Q: The target is an HTH iclR-type domain-containing protein from Nitrosomonadales.

Target sequence: MKAIIELTSWKTSQARALRAAKRADAGKPVSADYHLDFDSMASLFSDITPARMQVIETSKQLGALSVYALAKAMGRNYSNVHRDVRKLLELELLARDEDGKVYVPWKDVVLNVSLTGDSLAA

Starting minibinder sequence: MTEEELKKLDLTGLMAALYAAIRAKDVEQAMLVVKQMDEKYGENAQEIINAFGYRDGKIFIEKVREKLAS

Predicted starting complex, target first:
């Protein structure tokens, strides 16, 4: 299962989930990737900054680490990495294990954004 | 919708009711809907919620679940 970060409208997000619900009600298998949908470019890149993308990448490469160890591995200030991790946990792009270490719970994290399309029309 | 009306809905109907509650920012209605989804459909409910990607909606649903767990 992967996480998909995308720029799309409420209506498109709603329709996708309703289609999945209809499949479940018909007794069909439902296997859905985790979607994180933003309704504006500004809000997407306010949450998904280059620094936070690097946190995700490094966390996936190194596996579960304390925030302190992650910051040290990245050569970054602890407070800044802690803030980035808190946001990524809120968005469920990171998770905590039972020891409190952070890791990427998804097989892959994909950023899928059309710069010239009208994905927000609805 | 009342809890009795929600009990009659399939997952498609419950998801539609959840959308309405989220758009209305109606926490009490959302609690009833999420409770019914989790009790009746379990993991299928979570997979449908995962497909619903709207960021603010996800945050709202998680707060509702925290209130239900308290």
């Amino acid at each position: 299962m992967k996480a998909i970060i995308e720029l799309t409208s409420w209506k498109t997000s709603q329709a996708r989930a309703l289609r999945a619900a209809k499949r479940a009600d018909a007794g069909k298998p439902v296997s859905a990737d985790y979607h994180l949908d933003f309704d504006s470019m500004a809000s997407l890149f306010s949450d998904i900054t280059p620094a936070r993308m690097q946190v995700i990448e490094t966390s996936k490469q190194l596996g579960a680490l304390s925030v302190y160890a992650l910051a040290k591995a990245m050569g970054r200030n602890y407070s800044n990495v802690h803030r980035d991790v808190r946001k990524l946990l809120e968005l469920e792009l990171l998770a905590r294990d039972e020891d409190g270490k952070v890791y990427v719970p998804w097989k892959d994290v994909v950023l899928n954004v059309s710069l010239t399309g009208d994905s927000l029309a609805a | 919708m009342t809890e009795e009306e929600l009990k009659k809905l399939d997952l498609t109907g419950l998801m539609a009711a959840l959308y309405a509650a989220i758009r209305a920012k109606d926490v009490e209605q959302a609690m009833l809907v999420v409770k019914q989804m989790d009790e009746k459909y379990g993991e299928n409910a979570q997979e449908i919620i995962n497909a619903f990607g709207y960021r603010d909606g996800k945050i709202f649903i998680e707060k509702v679940r925290e209130k239900l767990a308290s």

A: All structures and effects of substitutions described here are computational predictions, not measurements.

Q: What does p.Thr12Arg do in the binder's second helix?

A: Thr12 rests against target Lys22 and hydrogen-bonds to its backbone and to target Asp25. The variant is expected to be a weaker binder, so the starting design remains the parent. No reliable bound arrangement emerges, which leaves arginine's contacts unknown. It may be too long to replace threonine's close-range bonds.

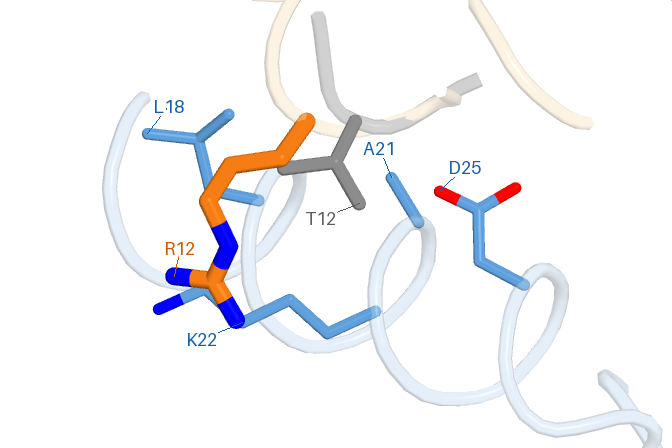
p.Thr12Arg is overlaid on the parent's pose near target Lys22 and Asp25, with the old side chain gray, the new one orange and target residues blue. In every panel, a dashed line is a polar contact in that particular model; the discussion ignores those that don't recur across predictions.

Q: And p.Arg55Lys, in the fifth helix?

A: Arg55 lies against target Leu36 and Phe38, pairs backbones with Asp37, and forms salt bridges with Asp47 and Glu90, close to the positive Lys87. The modelled interface is about as good as before, and the parent stays. Lysine keeps the Asp37, Phe38 and Asp47 contacts, which suggests that those with Leu36 and Glu90 are dispensable here.

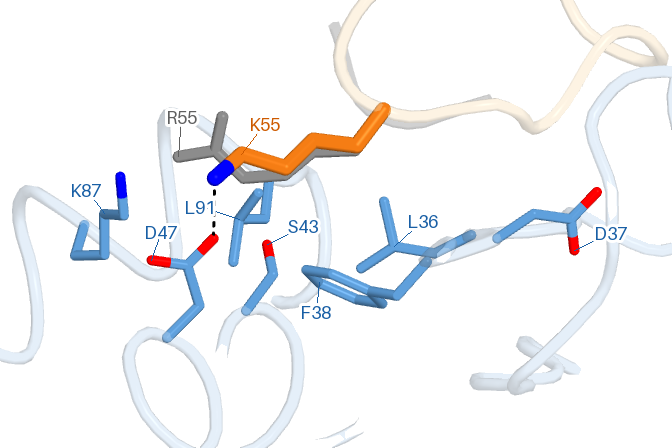
p.Arg55Lys is shown with target Leu36, Asp37, Phe38 and Asp47.

Q: How does the loop substitution p.Phe52Met fare?

A: Phe52 sits against target Trp10, Ser13 and Gln14. Predicted binding hardly changes, so phenylalanine is kept. Methionine only grazes target Ser13, Arg16 and Ala17, while binder Tyr19 rearranges its contacts. The ring seems to contribute less than its packing would suggest.

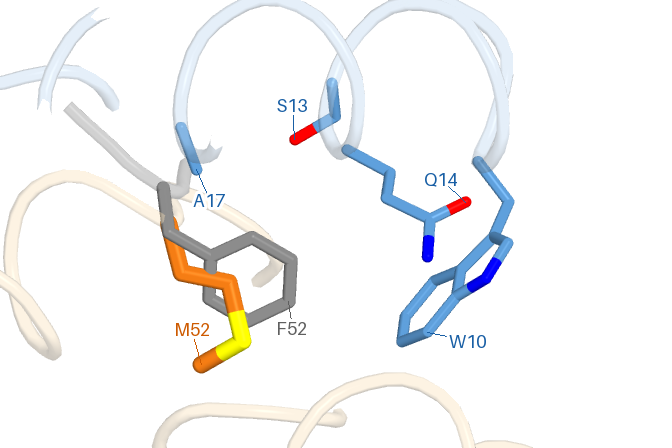
p.Phe52Met appears beside target Trp10, Ser13, Gln14 and Ala17.

Q: What about p.Tyr54Asp, in the same loop?

A: Tyr54 touches target Trp10 and Asp39 and hydrogen-bonds to the latter. The modelled interface improves, and this variant becomes the parent. Asp54 still meets Trp10, and its backbone now bonds to target Ser13, although binder Arg55 loses its bridge to Glu90. A smaller residue may let the loop settle more favorably.

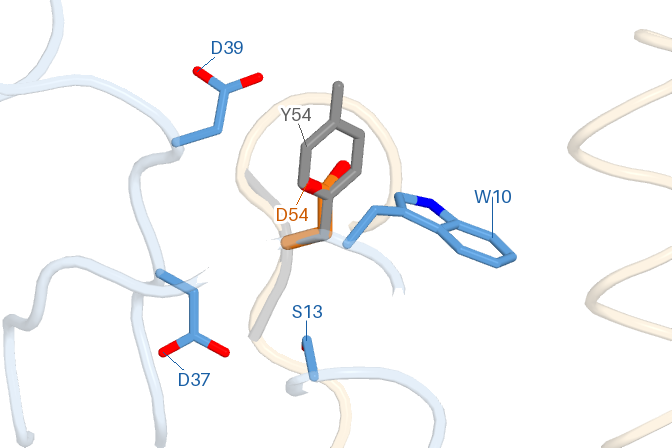
p.Tyr54Asp is drawn with target Trp10, Ser13, Asp37 and Asp39.

Q: What happens with p.Leu11Arg, in the second helix?

A: In this parent, Leu11 contacts target Ala21 and bonds through its backbone to Asp25. A weaker binder is expected, so leucine stays. Arginine adds a salt bridge to target Asp25 and a bond to the backbone of Ala24, but leaves Ala21. Polar contacts compete with water and may not repay that lost nonpolar packing.

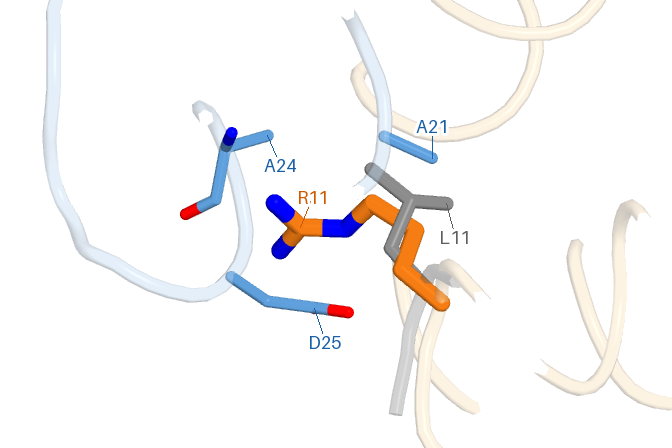
Target Ala21, Ala24 and Asp25 are shown around p.Leu11Arg.

Q: How does p.Arg55Asn compare with the parent?

A: Arg55 still contacts target Leu36, Asp37 and Phe38 and bridges to Asp47. The modelled interface deteriorates, and the substitution is dropped. Asparagine preserves the contacts with that target strand but loses the salt bridge. Since lysine is tolerated, a positive charge reaching Asp47 probably matters.

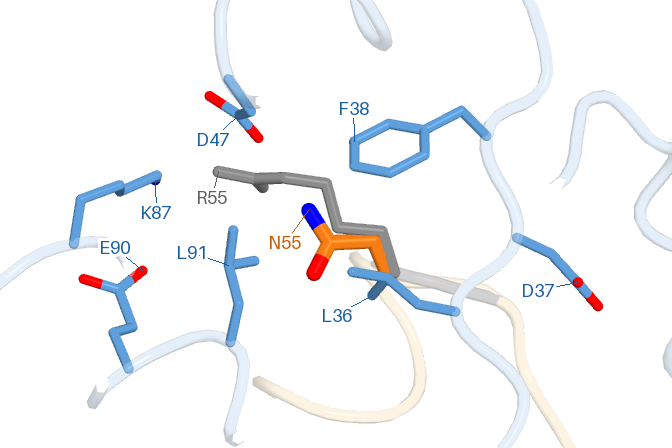
p.Arg55Asn is seen with target Leu36, Asp37, Phe38 and Asp47.

Q: What does p.Glu62Lys do, further along the fifth helix?

A: Glu62 sits near another negative charge, target Glu92. This variant is expected to be a stronger binder and is the new parent. Lys62 lies against target Glu90 and forms a salt bridge with Glu92. The gain could come from that attraction or simply from ending the repulsion.

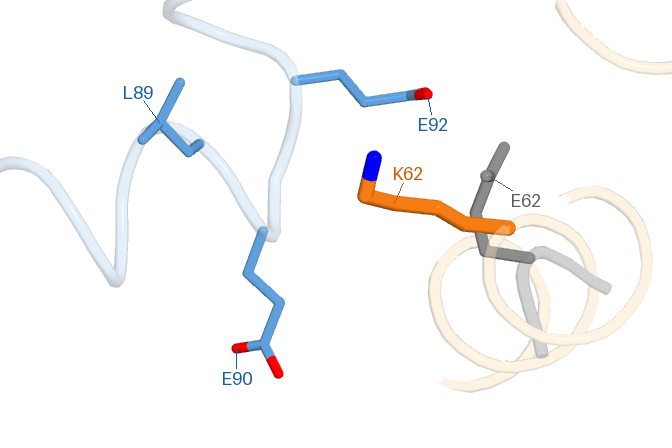
p.Glu62Lys appears with target Leu89, Glu90 and Glu92.

Q: And an aromatic side chain, with p.Arg55Trp?

A: Arg55 holds the target's Leu36 to Phe38 stretch and pairs with Asp47. Here the modelled interface deteriorates sharply, so arginine remains. Tryptophan keeps Leu36 and the Asp37 backbone bond but leans toward target Glu90 and Leu91, leaving Phe38 and Asp47. Binder Ile59 and Lys62 also lose their packing against Glu90, so bulk may compound the loss of charge.

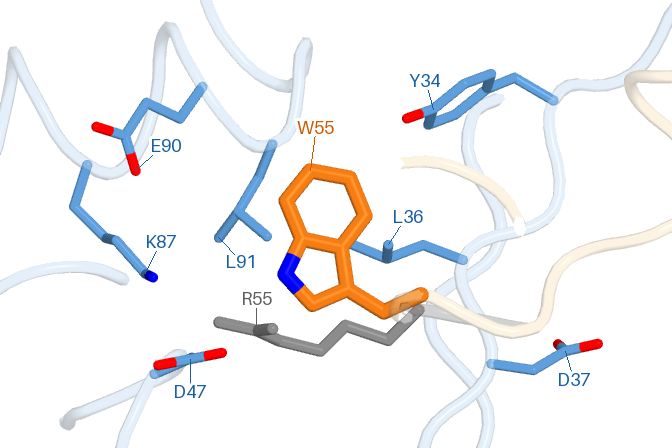
p.Arg55Trp is shown among target Leu36, Asp47, Glu90 and Leu91.

Q: What follows from p.Asn50Glu, in the fourth helix?

A: Asn50 rests on target Tyr34 and pairs backbones with His35. The variant is expected to bind more weakly and is set aside. Glu50 loses both contacts and lies near target Glu92, while several hydrogen bonds disappear elsewhere. Charge repulsion may be unsettling the binder's fit along the target strand.

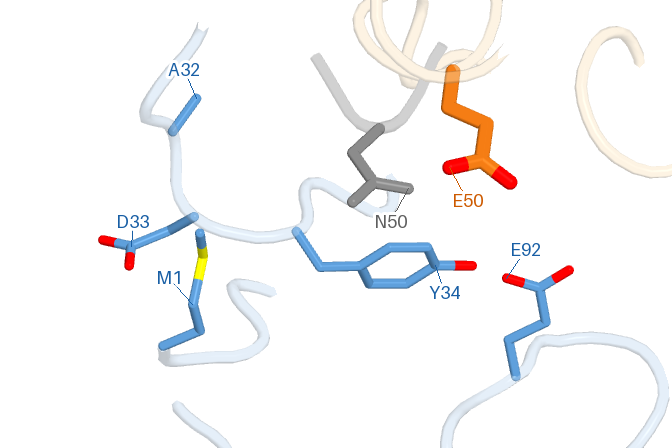
p.Asn50Glu is drawn near target Asp33, Tyr34 and Glu92.

Q: What about p.Lys62Gln?

A: Lys62 touches target Glu90 and bridges to Glu92. Predicted binding is much the same, and lysine is retained. Neutral glutamine hydrogen-bonds to Glu92 and the backbone of Glu90. This suggests that the earlier gain owes more to removing glutamate than to forming a salt bridge.

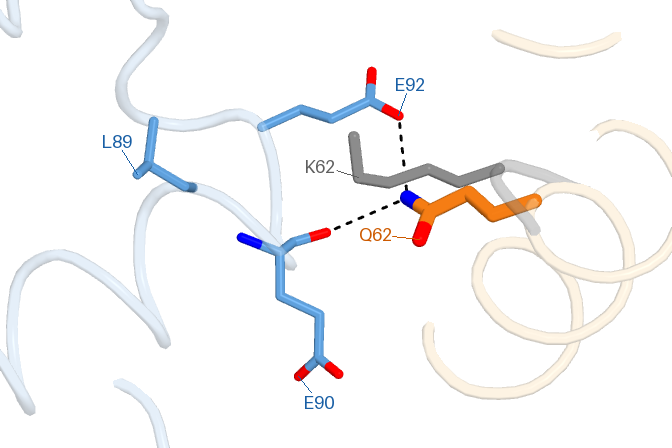
Target Leu89, Glu90 and Glu92 accompany p.Lys62Gln.

Q: How does p.Ala51Asn fare in the fourth helix?

A: Ala51 contacts target Ala17, and its backbone bonds to Arg16. The modelled interface holds level, leaving the parent unchanged. Asparagine keeps these contacts, adds packing against target Arg16 and Ala20, and bonds to the backbone of Ser31. The cost of taking an amide out of water may cancel those additions.

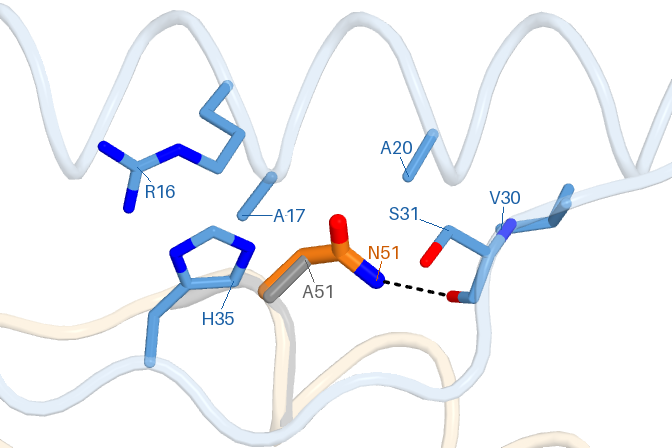
p.Ala51Asn is shown with target Arg16, Ala17, Ala20 and Ser31.

Q: What is the effect of p.Thr12Asp?

A: Thr12 hydrogen-bonds to target Asp25 and the backbone of Lys22. The modelled interface deteriorates, so threonine stays. Aspartate merely brushes target Leu18 and Lys22, and binder Leu11 loses its own bond to Asp25. A carboxylate cannot donate hydrogen bonds as threonine's hydroxyl does, and Asp25 probably repels it.

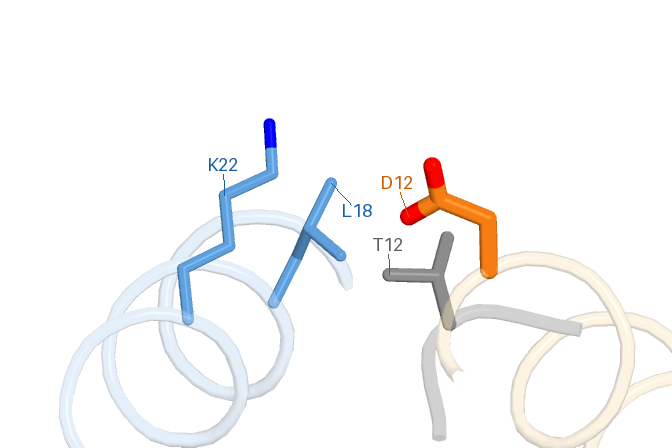
p.Thr12Asp appears near target Leu18 and Lys22, with the parent overlaid on the new pose.

Q: And p.Ile59Arg, in the fifth helix?

A: Ile59 lies against target Glu90. A weaker binder is expected, and isoleucine is kept. Arg59 bridges to target Asp47 and Glu90 but approaches the positive Lys87, while binder Lys62 loses its bridge to Glu92. The added charge may also compete with binder Arg55 for Asp47.

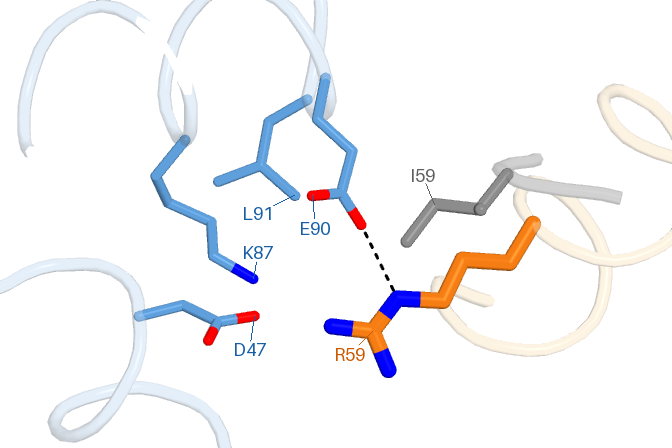
p.Ile59Arg is drawn with target Asp47, Lys87, Glu90 and Leu91.

Q: What does p.Phe52Ser do to the loop?

A: Phe52 now touches target Trp10, Ser13, Gln14 and Ala17. There is little change in predicted binding, so the parent stands. Serine makes only glancing contact with target Ser13, Ala17 and His35. Together with the methionine variant, this implies that the position does not need a large side chain.

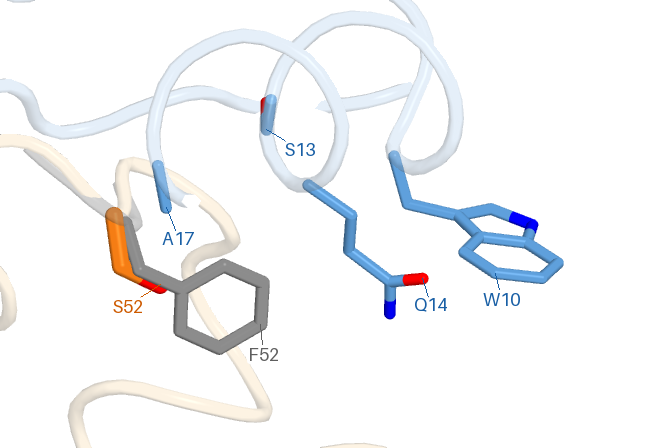
p.Phe52Ser is seen beside target Trp10, Ser13, Gln14 and Ala17.

Q: What about p.Ile48Val, in the fourth helix?

A: Ile48 meets Ala17, Ala20 and Ala21 on a target helix, plus Val30 in a target loop. The modelled interface improves greatly, making this variant the parent. Valine, one carbon smaller, keeps the alanine contacts. Binder Asn44, Glu47 and Ala51 gain packing against target Ala24, Val30 and Arg16, respectively. Less bulk probably lets the helix seat more closely on this alanine-rich face.

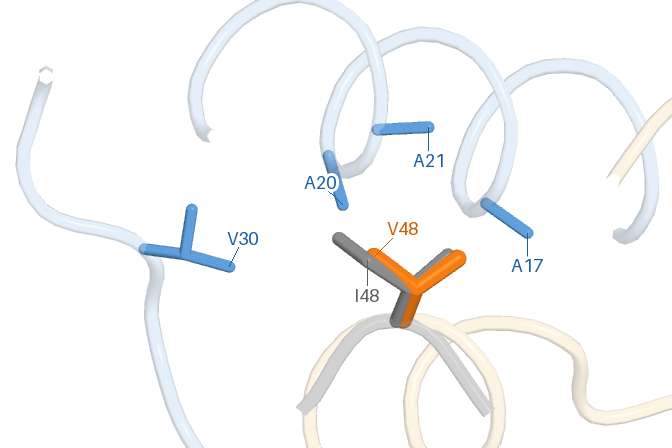
p.Ile48Val is shown against target Ala17, Ala20, Ala21 and Val30.

Q: How does p.Arg55Tyr fare on that parent?

A: Arg55 retains its contacts with target Leu36, Asp37, Phe38 and Asp47. The variant is expected to be a weaker binder and is not carried forward. Tyrosine keeps the Asp37 backbone bond, touches target Phe38 and Leu91, and hydrogen-bonds to Lys87. Like asparagine and tryptophan, it lacks the Asp47 salt bridge, the likely common cause.

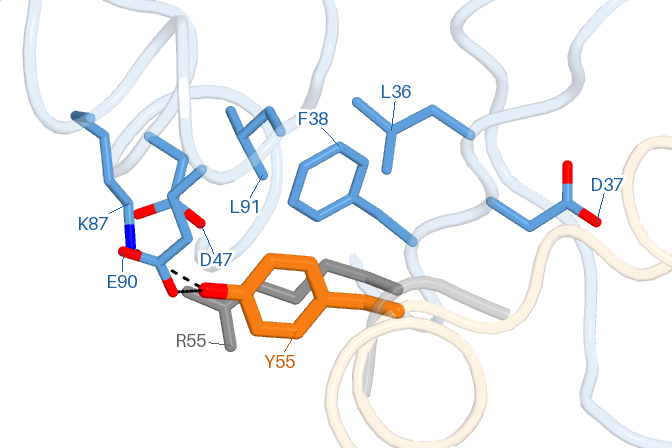
p.Arg55Tyr appears among target Phe38, Asp47, Lys87 and Leu91.

Q: What happens with p.Lys62Arg?

A: In the current parent, Lys62 rests against target Glu90 without bridging to Glu92. The modelled interface is essentially unchanged, and lysine stays. Arginine makes the same contact, consistent with a position that mainly needs to avoid negative charge.

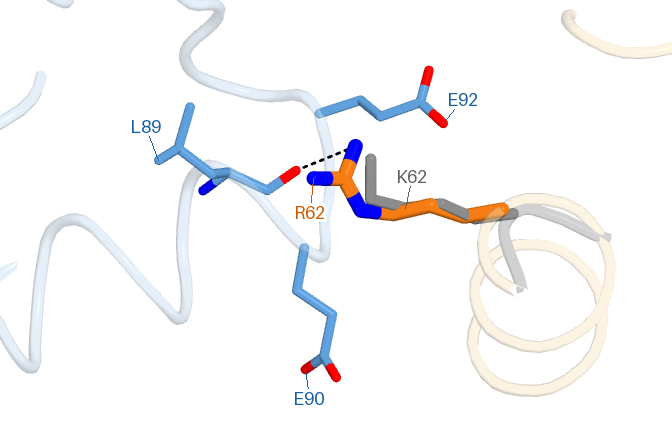
p.Lys62Arg is drawn beside target Leu89, Glu90 and Glu92.

Q: And p.Thr12Gln?

A: Thr12 still bonds to target Asp25 and the backbone of Lys22. Weaker binding is predicted, so the parent is retained. Glutamine touches Lys22 and keeps the bond from its own backbone to Asp25, but threonine's side-chain bonds are gone. As with arginine and aspartate, the missing feature seems to be a hydroxyl held close to the backbone.

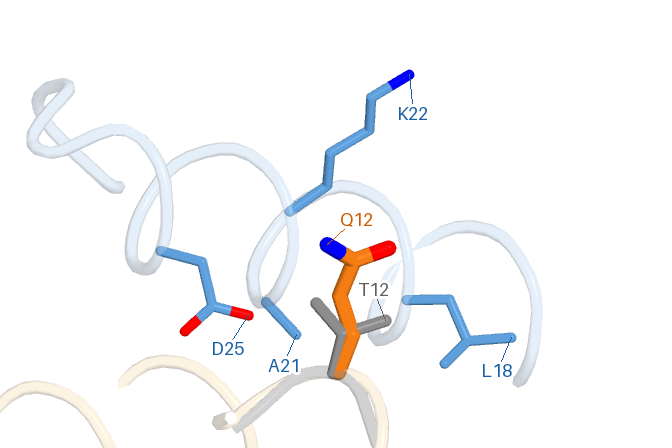
Target Leu18, Ala21, Lys22 and Asp25 are shown around p.Thr12Gln.

Q: What does p.Glu47Arg do in the fourth helix?

A: Glu47 lies against Val30 and Ala32 in a target loop. The variant is expected to be a stronger binder and becomes the parent. Arg47 runs along target Val30, Ser31 and Ala32 and hydrogen-bonds to the backbone of Val30. Binder Asn50 gains a bond to the backbone of Ala32, though Val48 loses contact with target Ala17. Arginine can donate to a backbone carbonyl, as glutamate cannot, which may explain the gain.

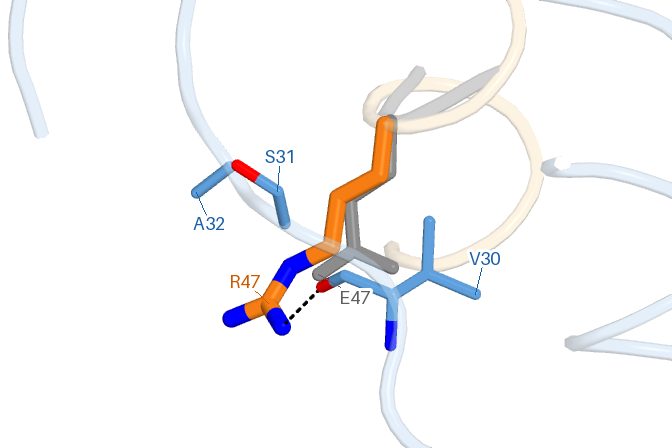
p.Glu47Arg is shown with target Val30, Ser31 and Ala32.

Q: Which design is best overall?

A: It carries p.Glu47Arg + p.Ile48Val + p.Tyr54Asp + p.Glu62Lys. It is expected to be a much stronger binder than the starting design, and its interface is modelled with confidence.

Its sequence: MTEEELKKLDLTGLMAALYAAIRAKDVEQAMLVVKQMDEKYGENAQRVINAFGDRDGKIFIKKVREKLAS

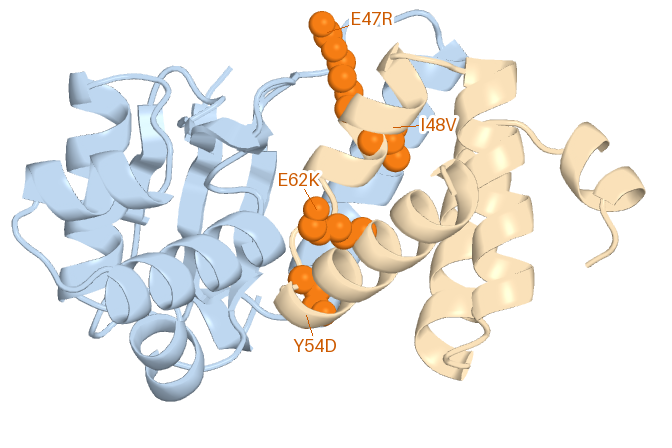
The whole final complex shows the target in pale blue and the binder in pale orange, with side chains that differ from the start as orange spheres.

Q: What does this target want from a binder?

A: Along the target helix, the predictions favor threonine at binder position 12 for bonding to Lys22 and Asp25, leucine over arginine at 11, and a compact valine at 48 against the alanines. They favor arginine over glutamate at 47, beside the target's Val30 loop, and aspartate over tyrosine at 54. Binder residues 50, 53 and 55 pair backbones with target His35 and Asp37, and position 55 does best with a long, positive side chain that reaches Asp47.

The predictions disfavor glutamate at binder positions 50 and 62, near target Glu92, as well as arginine at 59 and uncharged residues at 55, especially tryptophan. Positions 51 and 52 tolerate the substitutions tried, and 62 accepts lysine, glutamine or arginine. Overall, they favor close fit and well-placed charge over simply adding contacts.